# Reading an antibody interface on a signal recognition particle protein

The starting design is an antibody Fv, modelled against the helical face of a signal recognition particle protein from Hyphomicrobiales. The target sequence may represent just one domain. All structures and binding effects here are inferred by computation, and none has been observed experimentally.

Target: MADTNYDLAESLGNLIAAEEFCDLSYNQDAIASFIEQKVPADDLEFVNSLDTDILYASDQLSEMSGSRKTAFCTQIKRTAKHYGFSK

Starting design: VH: QVQLVQSGAEVKKPGSSVKVSCKASGGSISNRAVSWVRQAPGQGLEWMGGIDQTFGTINYAQKFQGRVTITADESTSTAYMELSSLRSEDTAVYYCARQGHGPVGLAFWGQGTLVTVSS VL: DIQMTQSPSSLSASVGDRVTITCRASQSVKILLNWYQQKPGKAPKLLIYAASSLESGVPSRFSGSGSGTDFTLTISSLQPEDFATYYCQQVSGSRATFGQGTKVEIK

This is the structural model for those sequences.
């Protein structure tokens, strides 16, 4: 199992946790396609890691304020667009 | 595998400062949260603070607020912890640790740095 | 800071015993709780993350359970290499906290 799958779970988890926080609305089919394309069907650790990443990120976002939120959401919007989750 | 290598043991006088380094190899220091944890002789683990560059956060335990500074240098894959106004009760082994494959857990630990504060 | 209280502070047990260690948080930490093992002179080793997820390479005799404020680490059949000190750690919010530790000794 490669560390890149954990990096993907972290990135996707951050994006998912940030959807509402950053006033975004993702294309659900694009998310599904991303997972189908990047993650082997038998990688059970990815799903568990993703769920934990979402929970951890959501917890961290609840502490975020002002300029930090602006910086974070600016980067999330760029990343979501790059992956095709948003326009 | 990620390996964390810390700077060597130090002997310090009360009132001085110490800066401990933590260099990562086999992975990045910045893509997961890094914590600093100390352990005085015969005592338990004590979280001092951590840095999470993904969320742009640096947080310190209330006990150390005002005396501890945690930084990271991505270009050298190195995190730092500086503790000022040292006292004899700051004598401890200082660990750096990074989250691993699953988030929230500290899977990778440095070897520890003994800091001795004596008059 | 969220306070974490482990019980017991120490225990004596024999090889083959079932060992349980509890950890209570002063407020809900959801499932953001980890368990570590530490032997003298060594860095801690992660056993369980996110309350119940077993870290890679950790024997299946270790398990974790709980959510909110009450958590349990269980060793189903204690082995000679399991005599160590065990710590819980919460990572909810901005500041993490370790429990005070539970020393598991040979009876």
């Amino acid at each position: 199992m490669a560390d890149t799958n954990y990096d993907l779970a972290e990135s996707l988890g951050n994006l998912i946790a940030a959807e509402e926080f950053c006033d975004l609305s993702y294309n659900q089919d694009a998310i599904a396609s991303f997972i189908e394309q990047k993650v082997p069907a038998d990688d059970l650790e990815f799903v568990n890691s993703l769920d934990t990443d979402i929970l951890y990120a959501s917890d961290q976002l609840s502490e975020m304020s002002g300029s930090r939120k602006t910086a974070f959401c600016t980067q999330i919007k760029r990343t979501a667009k790059h992956y095709g989750f948003s326009k | 595998q990620v390996q964390l290598v810390q700077s060597g043991a130090e002997v310090k006088k009360p009132g001085s400062s110490v800066k401990v380094s933590c260099k990562a190899s086999g992975g990045s220091i910045s893509n997961r949260a890094v914590s600093w944890v100390r352990q005085a002789p015969g005592q338990g683990l004590e979280w001092m603070g951590g840095i999470d560059q993904t969320f742009g956060t640096i947080n310190y335990a209330q006990k150390f607020q005002g005396r501890v500074t945690i930084t990271a240098d991505e270009s050298t894959s190195t995190a730092y912890m500086e503790l000022s106004s040292l006292r004899s009760e700051d004598t401890a082994v200082y660990y750096c640790a990074r989250q691993g494959h699953g988030p929230v857990g500290l899977a990778f630990w440095g070897q520890g740095t003994l800091v001795t504060v004596s008059s | 800071d969220i306070q974490m209280t482990q019980s017991p502070s120490s225990l004596s047990a024999s090889v083959g015993d079932r060992v349980t260690i509890t950890c209570r948080a002063s407020q809900s930490v959801k499932i953001l709780l980890n368990w570590y093992q530490q032997k003298p002179g060594k860095a801690p080793k992660l056993l369980i993350y996110a309350a119940s997820s077993l870290e890679s390479g950790v024997p299946s005799r270790f398990s974790g359970s709980g959510s909110g404020t009450d958590f349990t680490l269980t060793i189903s059949s204690l082995q000679p290499e399991d005599f160590a000190t065990y710590y819980c750690q919460q990572v909810s919010g901005s500041r993490a906290t370790f429990g005070q530790g539970t020393k598991v000794e040979i009876k």

Numbering is sequential along each chain. Residues labelled heavy or light belong to the antibody, and all others belong to the target.

Heavy Phe55, in CDR-H2, rests against Ala57, Gln60, Leu61, Met64 and Phe72. CDR-H3 reaches Tyr6 through heavy His101, Thr52 and Asp53 through heavy Pro103, and Tyr56 through heavy Gln99 and Val104. Heavy Arg32 forms a salt bridge with Glu10, while the light chain gathers around Leu55 and Asp59. Each design below is made from the best one so far, which I call the parent sequence.

## The light chain rim

Versus the parent sequence, tyrosine in place of light Lys30 is predicted to bind about equally well. This CDR-L1 lysine forms a salt bridge with Asp59, whereas tyrosine only grazes Leu55 and Asp59. The bridge seems to be worth little, as is common where water competes for the charges.

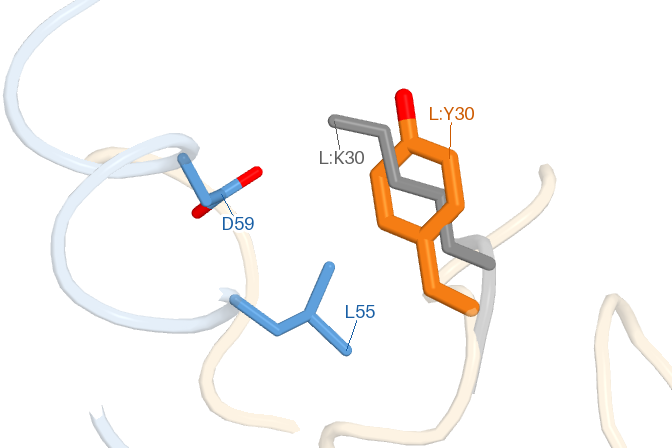
Tyrosine in place of light Lys30 near Leu55 and Asp59, with the old side chain gray, the new one orange and target residues blue. Throughout, dashed lines are the polar contacts of just the one model drawn; a bond that most other predictions lack is treated as absent in the text.

With glycine in place of light Lys30, affinity will probably stay put. Glycine makes no lasting contact, and light Leu32 also loses touch with Leu55. Removing the side chain altogether supports the view that it is dispensable.

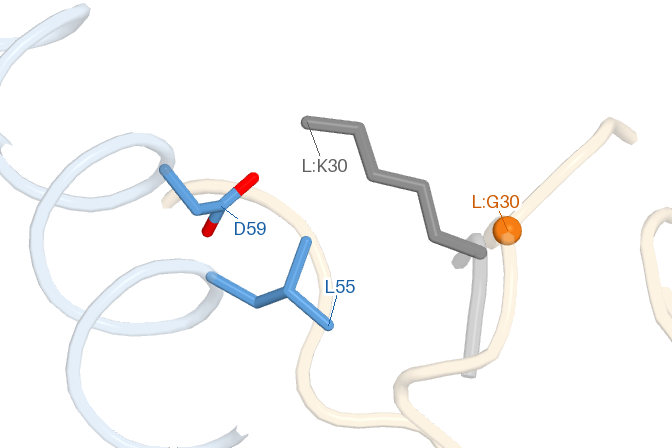
Glycine in place of light Lys30, with Leu55 and Asp59.

By the model's reckoning, phenylalanine in place of light Tyr49 makes about as good a binder as the parent sequence. Neither ring holds a steady contact from this framework position, so the hydroxyl appears to matter little in this pose. None of these mutations is kept.

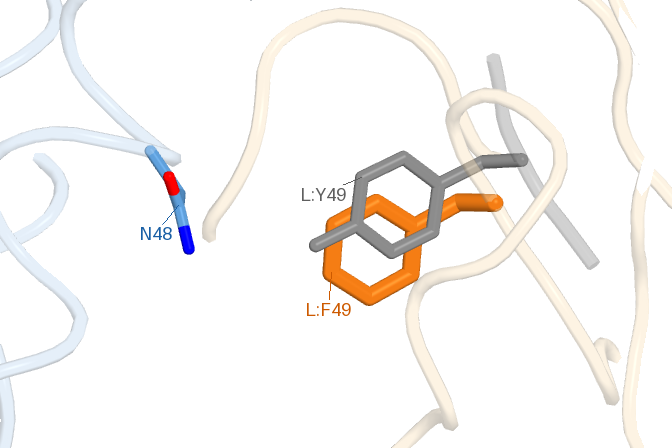
Phenylalanine in place of light Tyr49, with Asn48.

## Loops on both sides of the central helix

The next design has valine in place of heavy Arg32 and phenylalanine in place of both heavy Asp52 and heavy Thr54. It is predicted to bind about as well as the parent sequence.

Where the old CDR-H2 residues hardly reach the target, heavy Phe52 lies against Tyr56 and Gln60, and heavy Phe54 against Asn14, Leu15, Phe72 and Ile76. Heavy Asn31 and the heavy Phe55 backbone also gain hydrogen bonds. However, valine gives up the Glu10 salt bridge, and heavy Gln99 loses its hydrogen bond to Tyr56. Gains and losses may cancel, and the parent sequence stands.

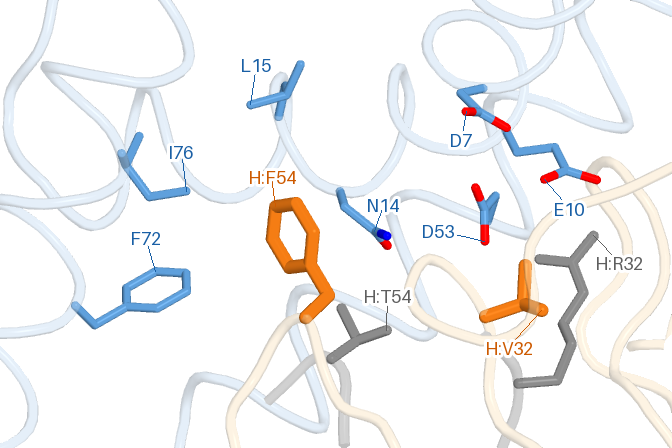
Phenylalanine in place of heavy Thr54 and valine in place of heavy Arg32, with Asp7, Glu10, Asn14, Leu15, Phe72 and Ile76.

With isoleucine in place of heavy His101, tyrosine in place of light Leu32 and lysine in place of light Ser94, affinity will probably fall sharply. In the parent sequence, the histidine bonds to Asp3 and leans on Tyr6, the leucine meets Leu55 and Asp59, and the serine skims Glu63. The mutant has no reliable modelled placement. Tyrosine might crowd the helix, but no single mutation can be blamed.

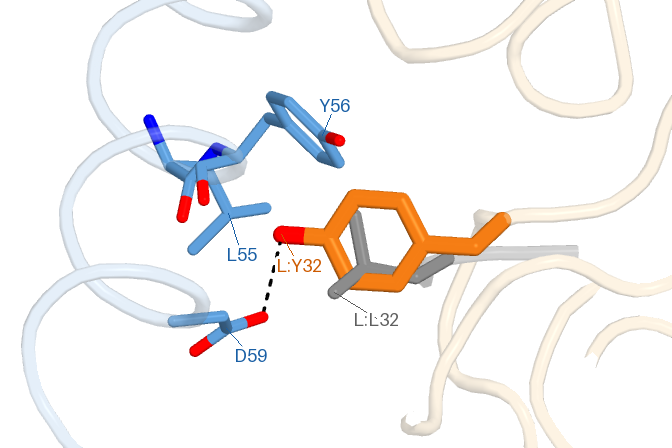
Tyrosine in place of light Leu32, with Leu55, Tyr56 and Asp59.

The model rates lysine in place of light Ile31 about level with the parent sequence. Isoleucine sits against Leu55, which lysine only brushes, so that hydrophobic contact seems to contribute little at this stage. Isoleucine stays.

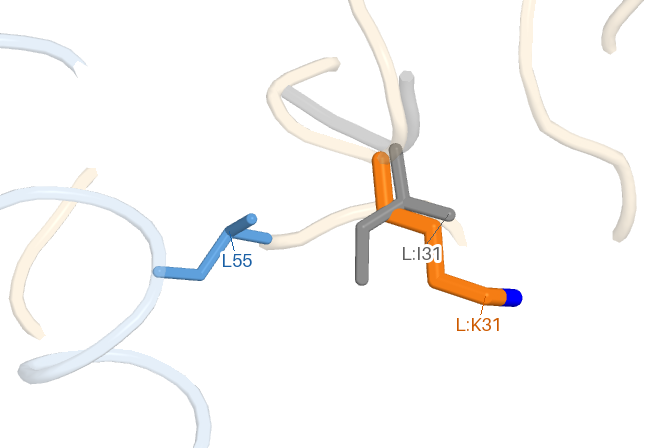
Lysine in place of light Ile31, beside Leu55.

Versus the parent sequence, a design with methionine in place of heavy Asp52, glutamate in place of heavy Phe55 and glycine in place of light Ser92 is predicted to bind far worse. It removes the ring lying against Leu61, Met64 and Phe72, the hydroxyl bonded to Asp59, and an aspartate that just reaches Tyr56. Putting a charge on a greasy patch is a plausible cause, but the mutations come together and the resulting pose is too uncertain to interpret.

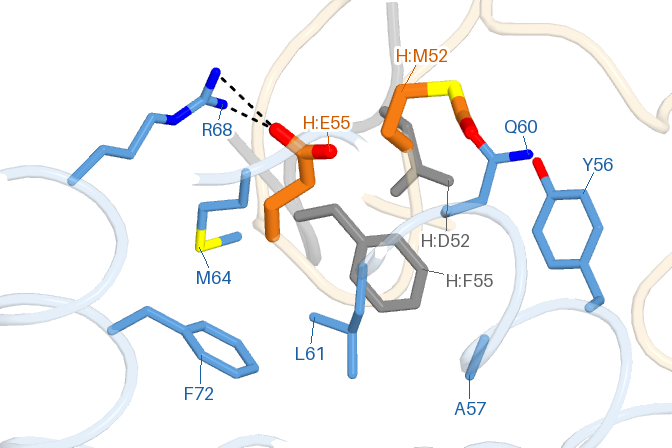
Glutamate in place of heavy Phe55 and methionine in place of heavy Asp52, with Tyr56, Ala57, Gln60, Leu61, Met64, Arg68 and Phe72.

## The acidic residues and the CDR-H2 patch

With arginine in place of heavy Asn31, aspartate in place of heavy His101 and arginine in place of light Gly93, affinity will probably increase.

Heavy Asn31 only skims Glu10, but arginine lies against Asp7 and forms a salt bridge with it. Heavy Asp101 keeps the Tyr6 contact without the hydrogen bond to Asp3. Light Arg93 retains the backbone bond to Asp59 and drops the one to Gln60, which light Ser94 now bonds to. Light Lys30 loses its salt bridge.

Extra positive charge suits such an acidic surface, and the Asp7 bridge is an attractive explanation, though no mutation is isolated. All three are carried forward as the new parent sequence.

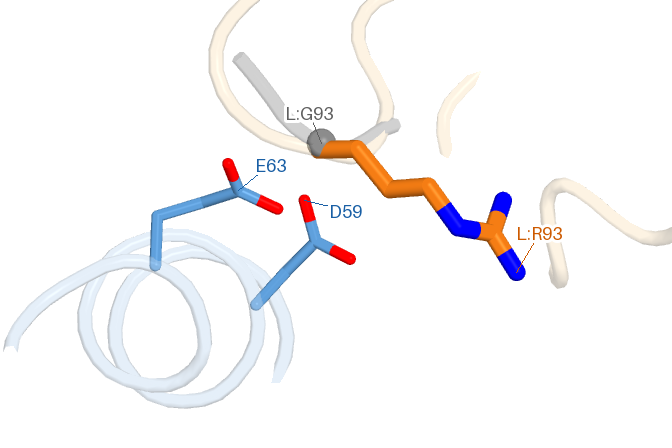
Arginine in place of light Gly93, with Asp59 and Glu63.

By the model's reckoning, glutamate in place of heavy Phe55, now on its own, makes a weaker binder than the parent sequence. Here the ring touches Asn14, Ala57, Gln60, Leu61 and Phe72. Glutamate trades all that for a salt bridge with Arg68, to which heavy Thr57 also bonds. Elsewhere, heavy Arg32 loosens against Glu10, heavy Gln99 loses its Tyr56 bond and heavy Pro103 leaves Asp53. The new ion pair apparently cannot repay the lost packing.

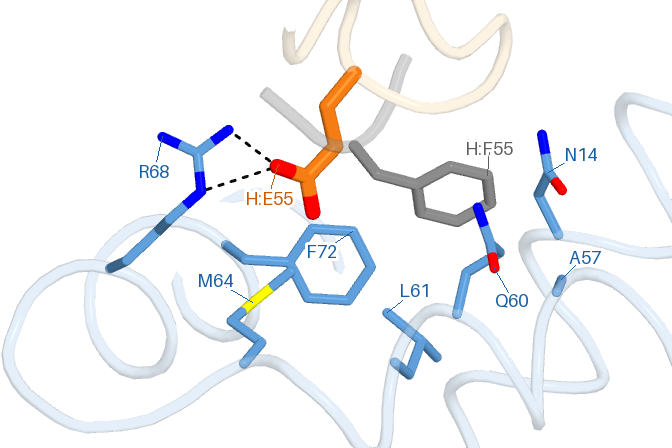
Glutamate in place of heavy Phe55, with Asn14, Ala57, Gln60, Leu61, Met64, Arg68 and Phe72.

Versus the parent sequence, lysine in place of heavy Arg31, leucine in place of heavy Gln99 and proline in place of light Ser92 are together predicted to bind worse. Lysine keeps the Asp7 salt bridge but not arginine's close packing. Leucine and proline cannot make their predecessors' hydrogen bonds to Tyr56 and Asp59, and light Leu32 slips off those same residues. New contacts from light Tyr49 to Glu45 and light Val91 to Tyr56 seem not to compensate. The loss cannot be assigned to one mutation.

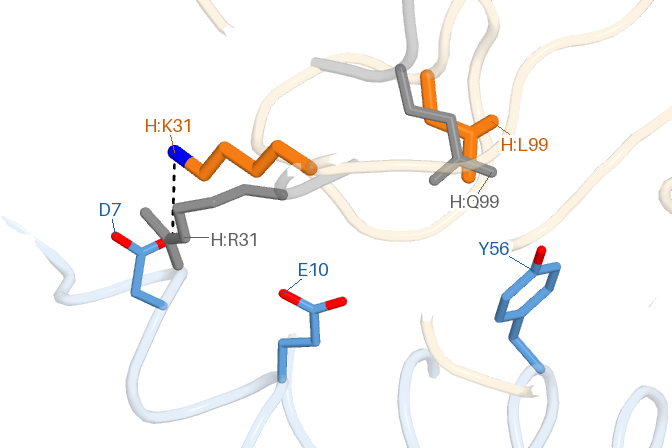
Lysine in place of heavy Arg31 and leucine in place of heavy Gln99, with Asp7, Glu10 and Tyr56.

With arginine in place of heavy Phe55, affinity will probably hold steady. Arginine gives up Leu61 and Phe72 but still lies along Ala57 and Gln60. It hydrogen bonds to Asn14 and, through its backbone, to Arg68, while light Ser94 gains a bond to the Gln60 backbone. Its long stem may preserve packing that glutamate cannot, so the site need not be aromatic. Phenylalanine stays.

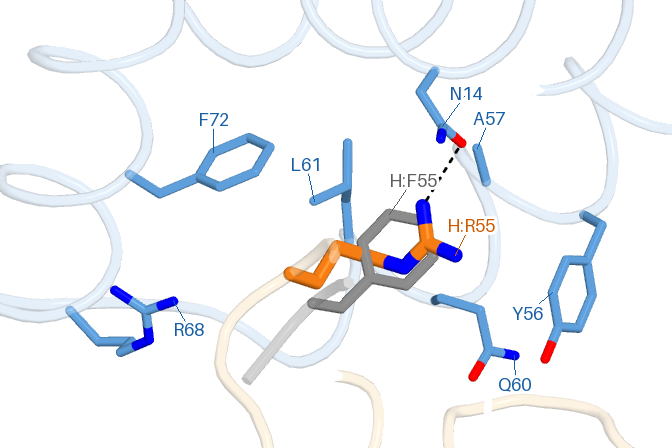
Arginine in place of heavy Phe55, with Asn14, Tyr56, Ala57, Gln60, Leu61, Arg68 and Phe72.

The model puts asparagine in place of heavy Asp52 on a par with the parent sequence. The amide turns a glancing contact with Tyr56 into a hydrogen bond, perhaps merely replacing one with water. The mutation is not kept.

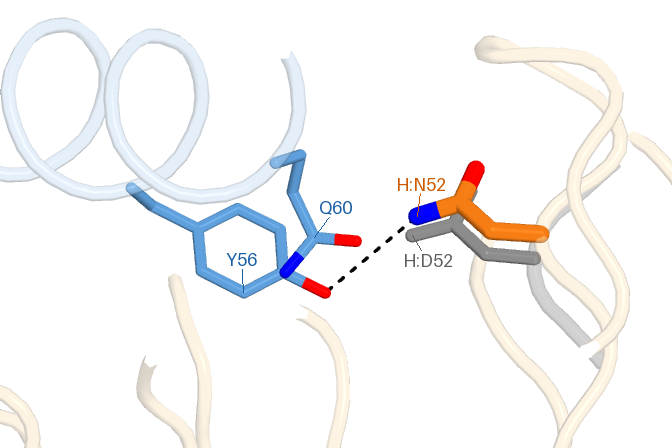
Asparagine in place of heavy Asp52, with Tyr56 and Gln60.

## CDR-H3 and the neighbouring loops

Versus the parent sequence, a design with glutamate in place of heavy Asp101, histidine in place of light Leu32 and lysine in place of light Arg93 is predicted to bind far worse. The original residues meet Tyr6, the stretch from Leu55 to Asp59, and Asp59 again, respectively. Two swaps look conservative, while histidine brings a polar ring to Leu55 and Tyr56. The model cannot place this antibody with confidence, so the cause remains open.

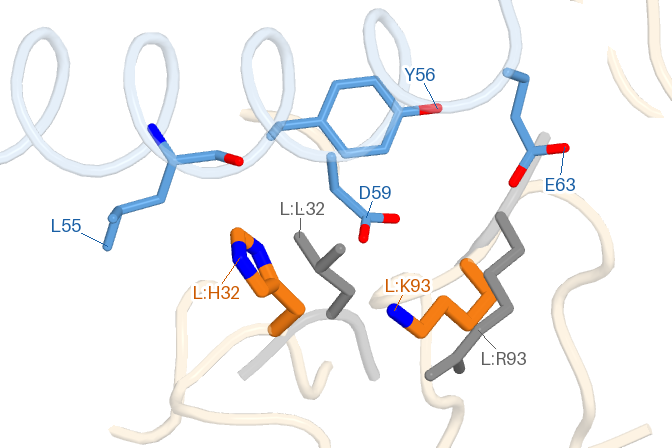
Histidine in place of light Leu32 and lysine in place of light Arg93, with Leu55, Tyr56, Asp59 and Glu63.

With tryptophan in place of heavy Pro103, affinity will probably decrease. Proline fits against Thr52 and Asp53. Tryptophan keeps Thr52 and reaches Tyr6 and Ser49, but leaves Asp53. The wider reach does not pay, possibly because CDR-H3 fits best with a compact residue that stiffens its backbone.

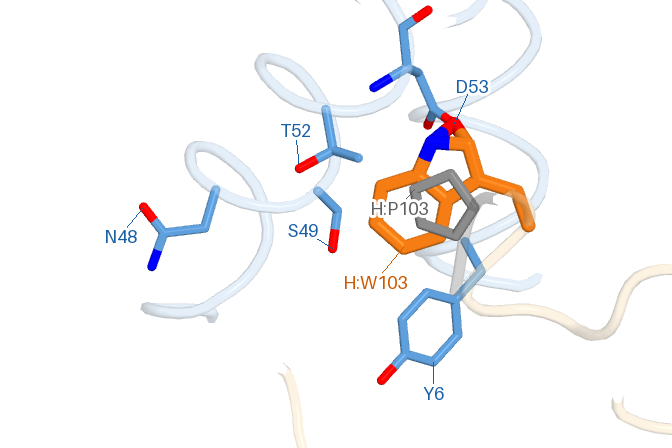
Tryptophan in place of heavy Pro103, with Tyr6, Asn48, Ser49, Thr52 and Asp53.

By the model's reckoning, asparagine in place of light Ser94 binds about as well as the parent sequence. Serine bonds to Gln60 and touches Glu63, whereas asparagine concentrates on Gln60, bonding to both its side chain and backbone. Heavy Pro103 gains Tyr56 and heavy Phe55 loses Asn14. Either small polar residue seems adequate, and serine stays.

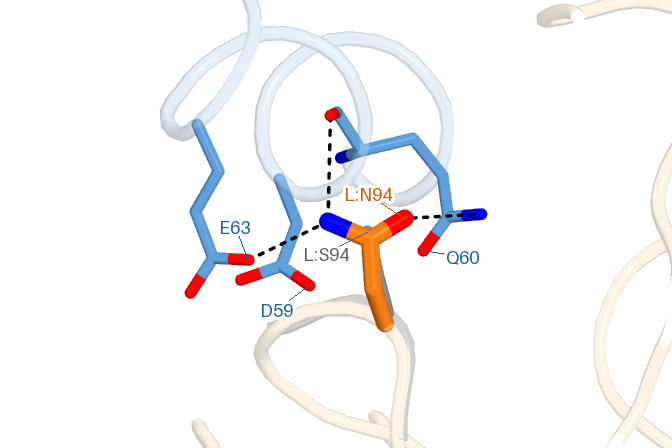
Asparagine in place of light Ser94, with Asp59, Gln60 and Glu63.

Versus the parent sequence, leucine in place of both heavy Arg32 and heavy Phe55, with isoleucine in place of heavy Pro103, is predicted to bind far worse. This removes salt bridges to Asp7 and Glu10, the ring against Leu61 and Phe72, and the proline at Thr52 and Asp53. No dependable pose emerges. Disturbing these separate footholds at once may be too much, even with hydrophobic replacements.

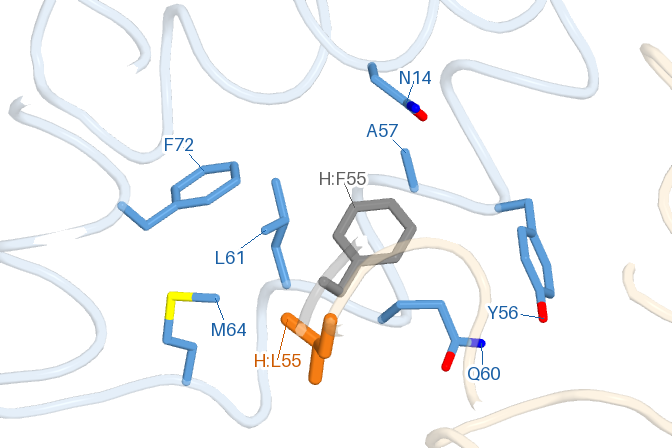
Leucine in place of heavy Phe55, with Asn14, Tyr56, Ala57, Gln60, Leu61, Met64 and Phe72.

With proline in place of light Leu32, affinity will probably increase. Leucine lies against Leu55, Tyr56 and Asp59, while proline only grazes Thr52 and Leu55. The gains appear around it: light Ile31 now meets Tyr56 and Asp59, and heavy Pro103 reaches Ser49, although light Ser92 loses its Asp59 bond. A smaller, more rigid residue may let the loops settle better against the helix. The mutation is kept.

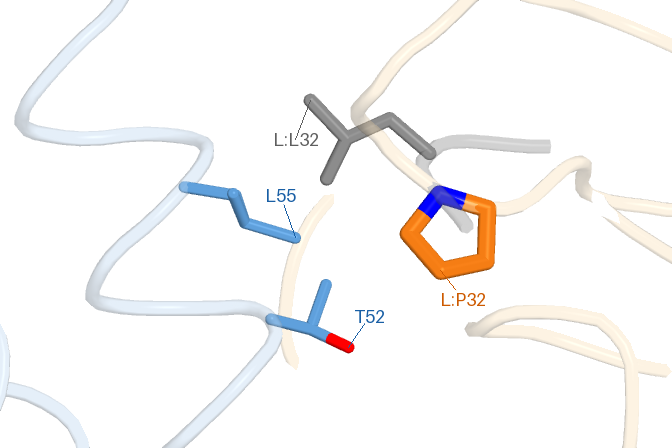
Proline in place of light Leu32, with the old binder laid onto the new pose beside Thr52 and Leu55.

## The whole interface

The best design overall carries heavy Arg31, heavy Asp101, light Pro32 and light Arg93. It is predicted to bind far better than the starting design, with a confidently modelled interface.

Final design: VH: QVQLVQSGAEVKKPGSSVKVSCKASGGSISRRAVSWVRQAPGQGLEWMGGIDQTFGTINYAQKFQGRVTITADESTSTAYMELSSLRSEDTAVYYCARQGDGPVGLAFWGQGTLVTVSS VL: DIQMTQSPSSLSASVGDRVTITCRASQSVKIPLNWYQQKPGKAPKLLIYAASSLESGVPSRFSGSGSGTDFTLTISSLQPEDFATYYCQQVSRSRATFGQGTKVEIK

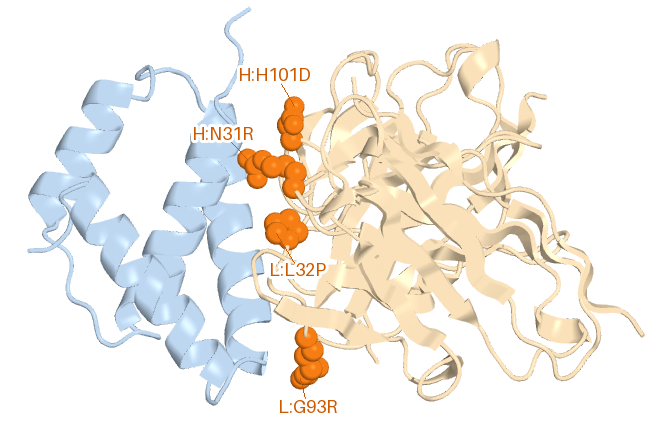
The whole final complex, with the target pale blue, the binder pale orange and side chains that differ from the start as orange spheres.

The predictions favor positive charge facing Asp7 and Glu10, supplied here by heavy Arg31 and Arg32. At heavy position 55 they favor a large side chain that can lie along Ala57 and Gln60. Phenylalanine also covers Leu61, Met64 and Phe72, and arginine is a comparable alternative.

Along the central helix, they favor compact residues: proline at heavy 103 and light 32, with heavy Val104, light Ile31 and light Val91 around Tyr56. Polar contacts complete the modelled interface, from light Arg93's backbone and light Ser94 to Asp59 and Gln60, and from light Tyr49 and Ser53 to Glu45. Light position 30 looks permissive, and heavy 52 and light 94 accept asparagine.

Avoid glutamate at heavy 55 and tryptophan at heavy 103. Be wary of rings larger than proline at light 32, though that evidence comes only from combined mutations. An added hydrogen bond or salt bridge is no guarantee of better predicted binding, so check what the neighbouring residues gain or lose with it.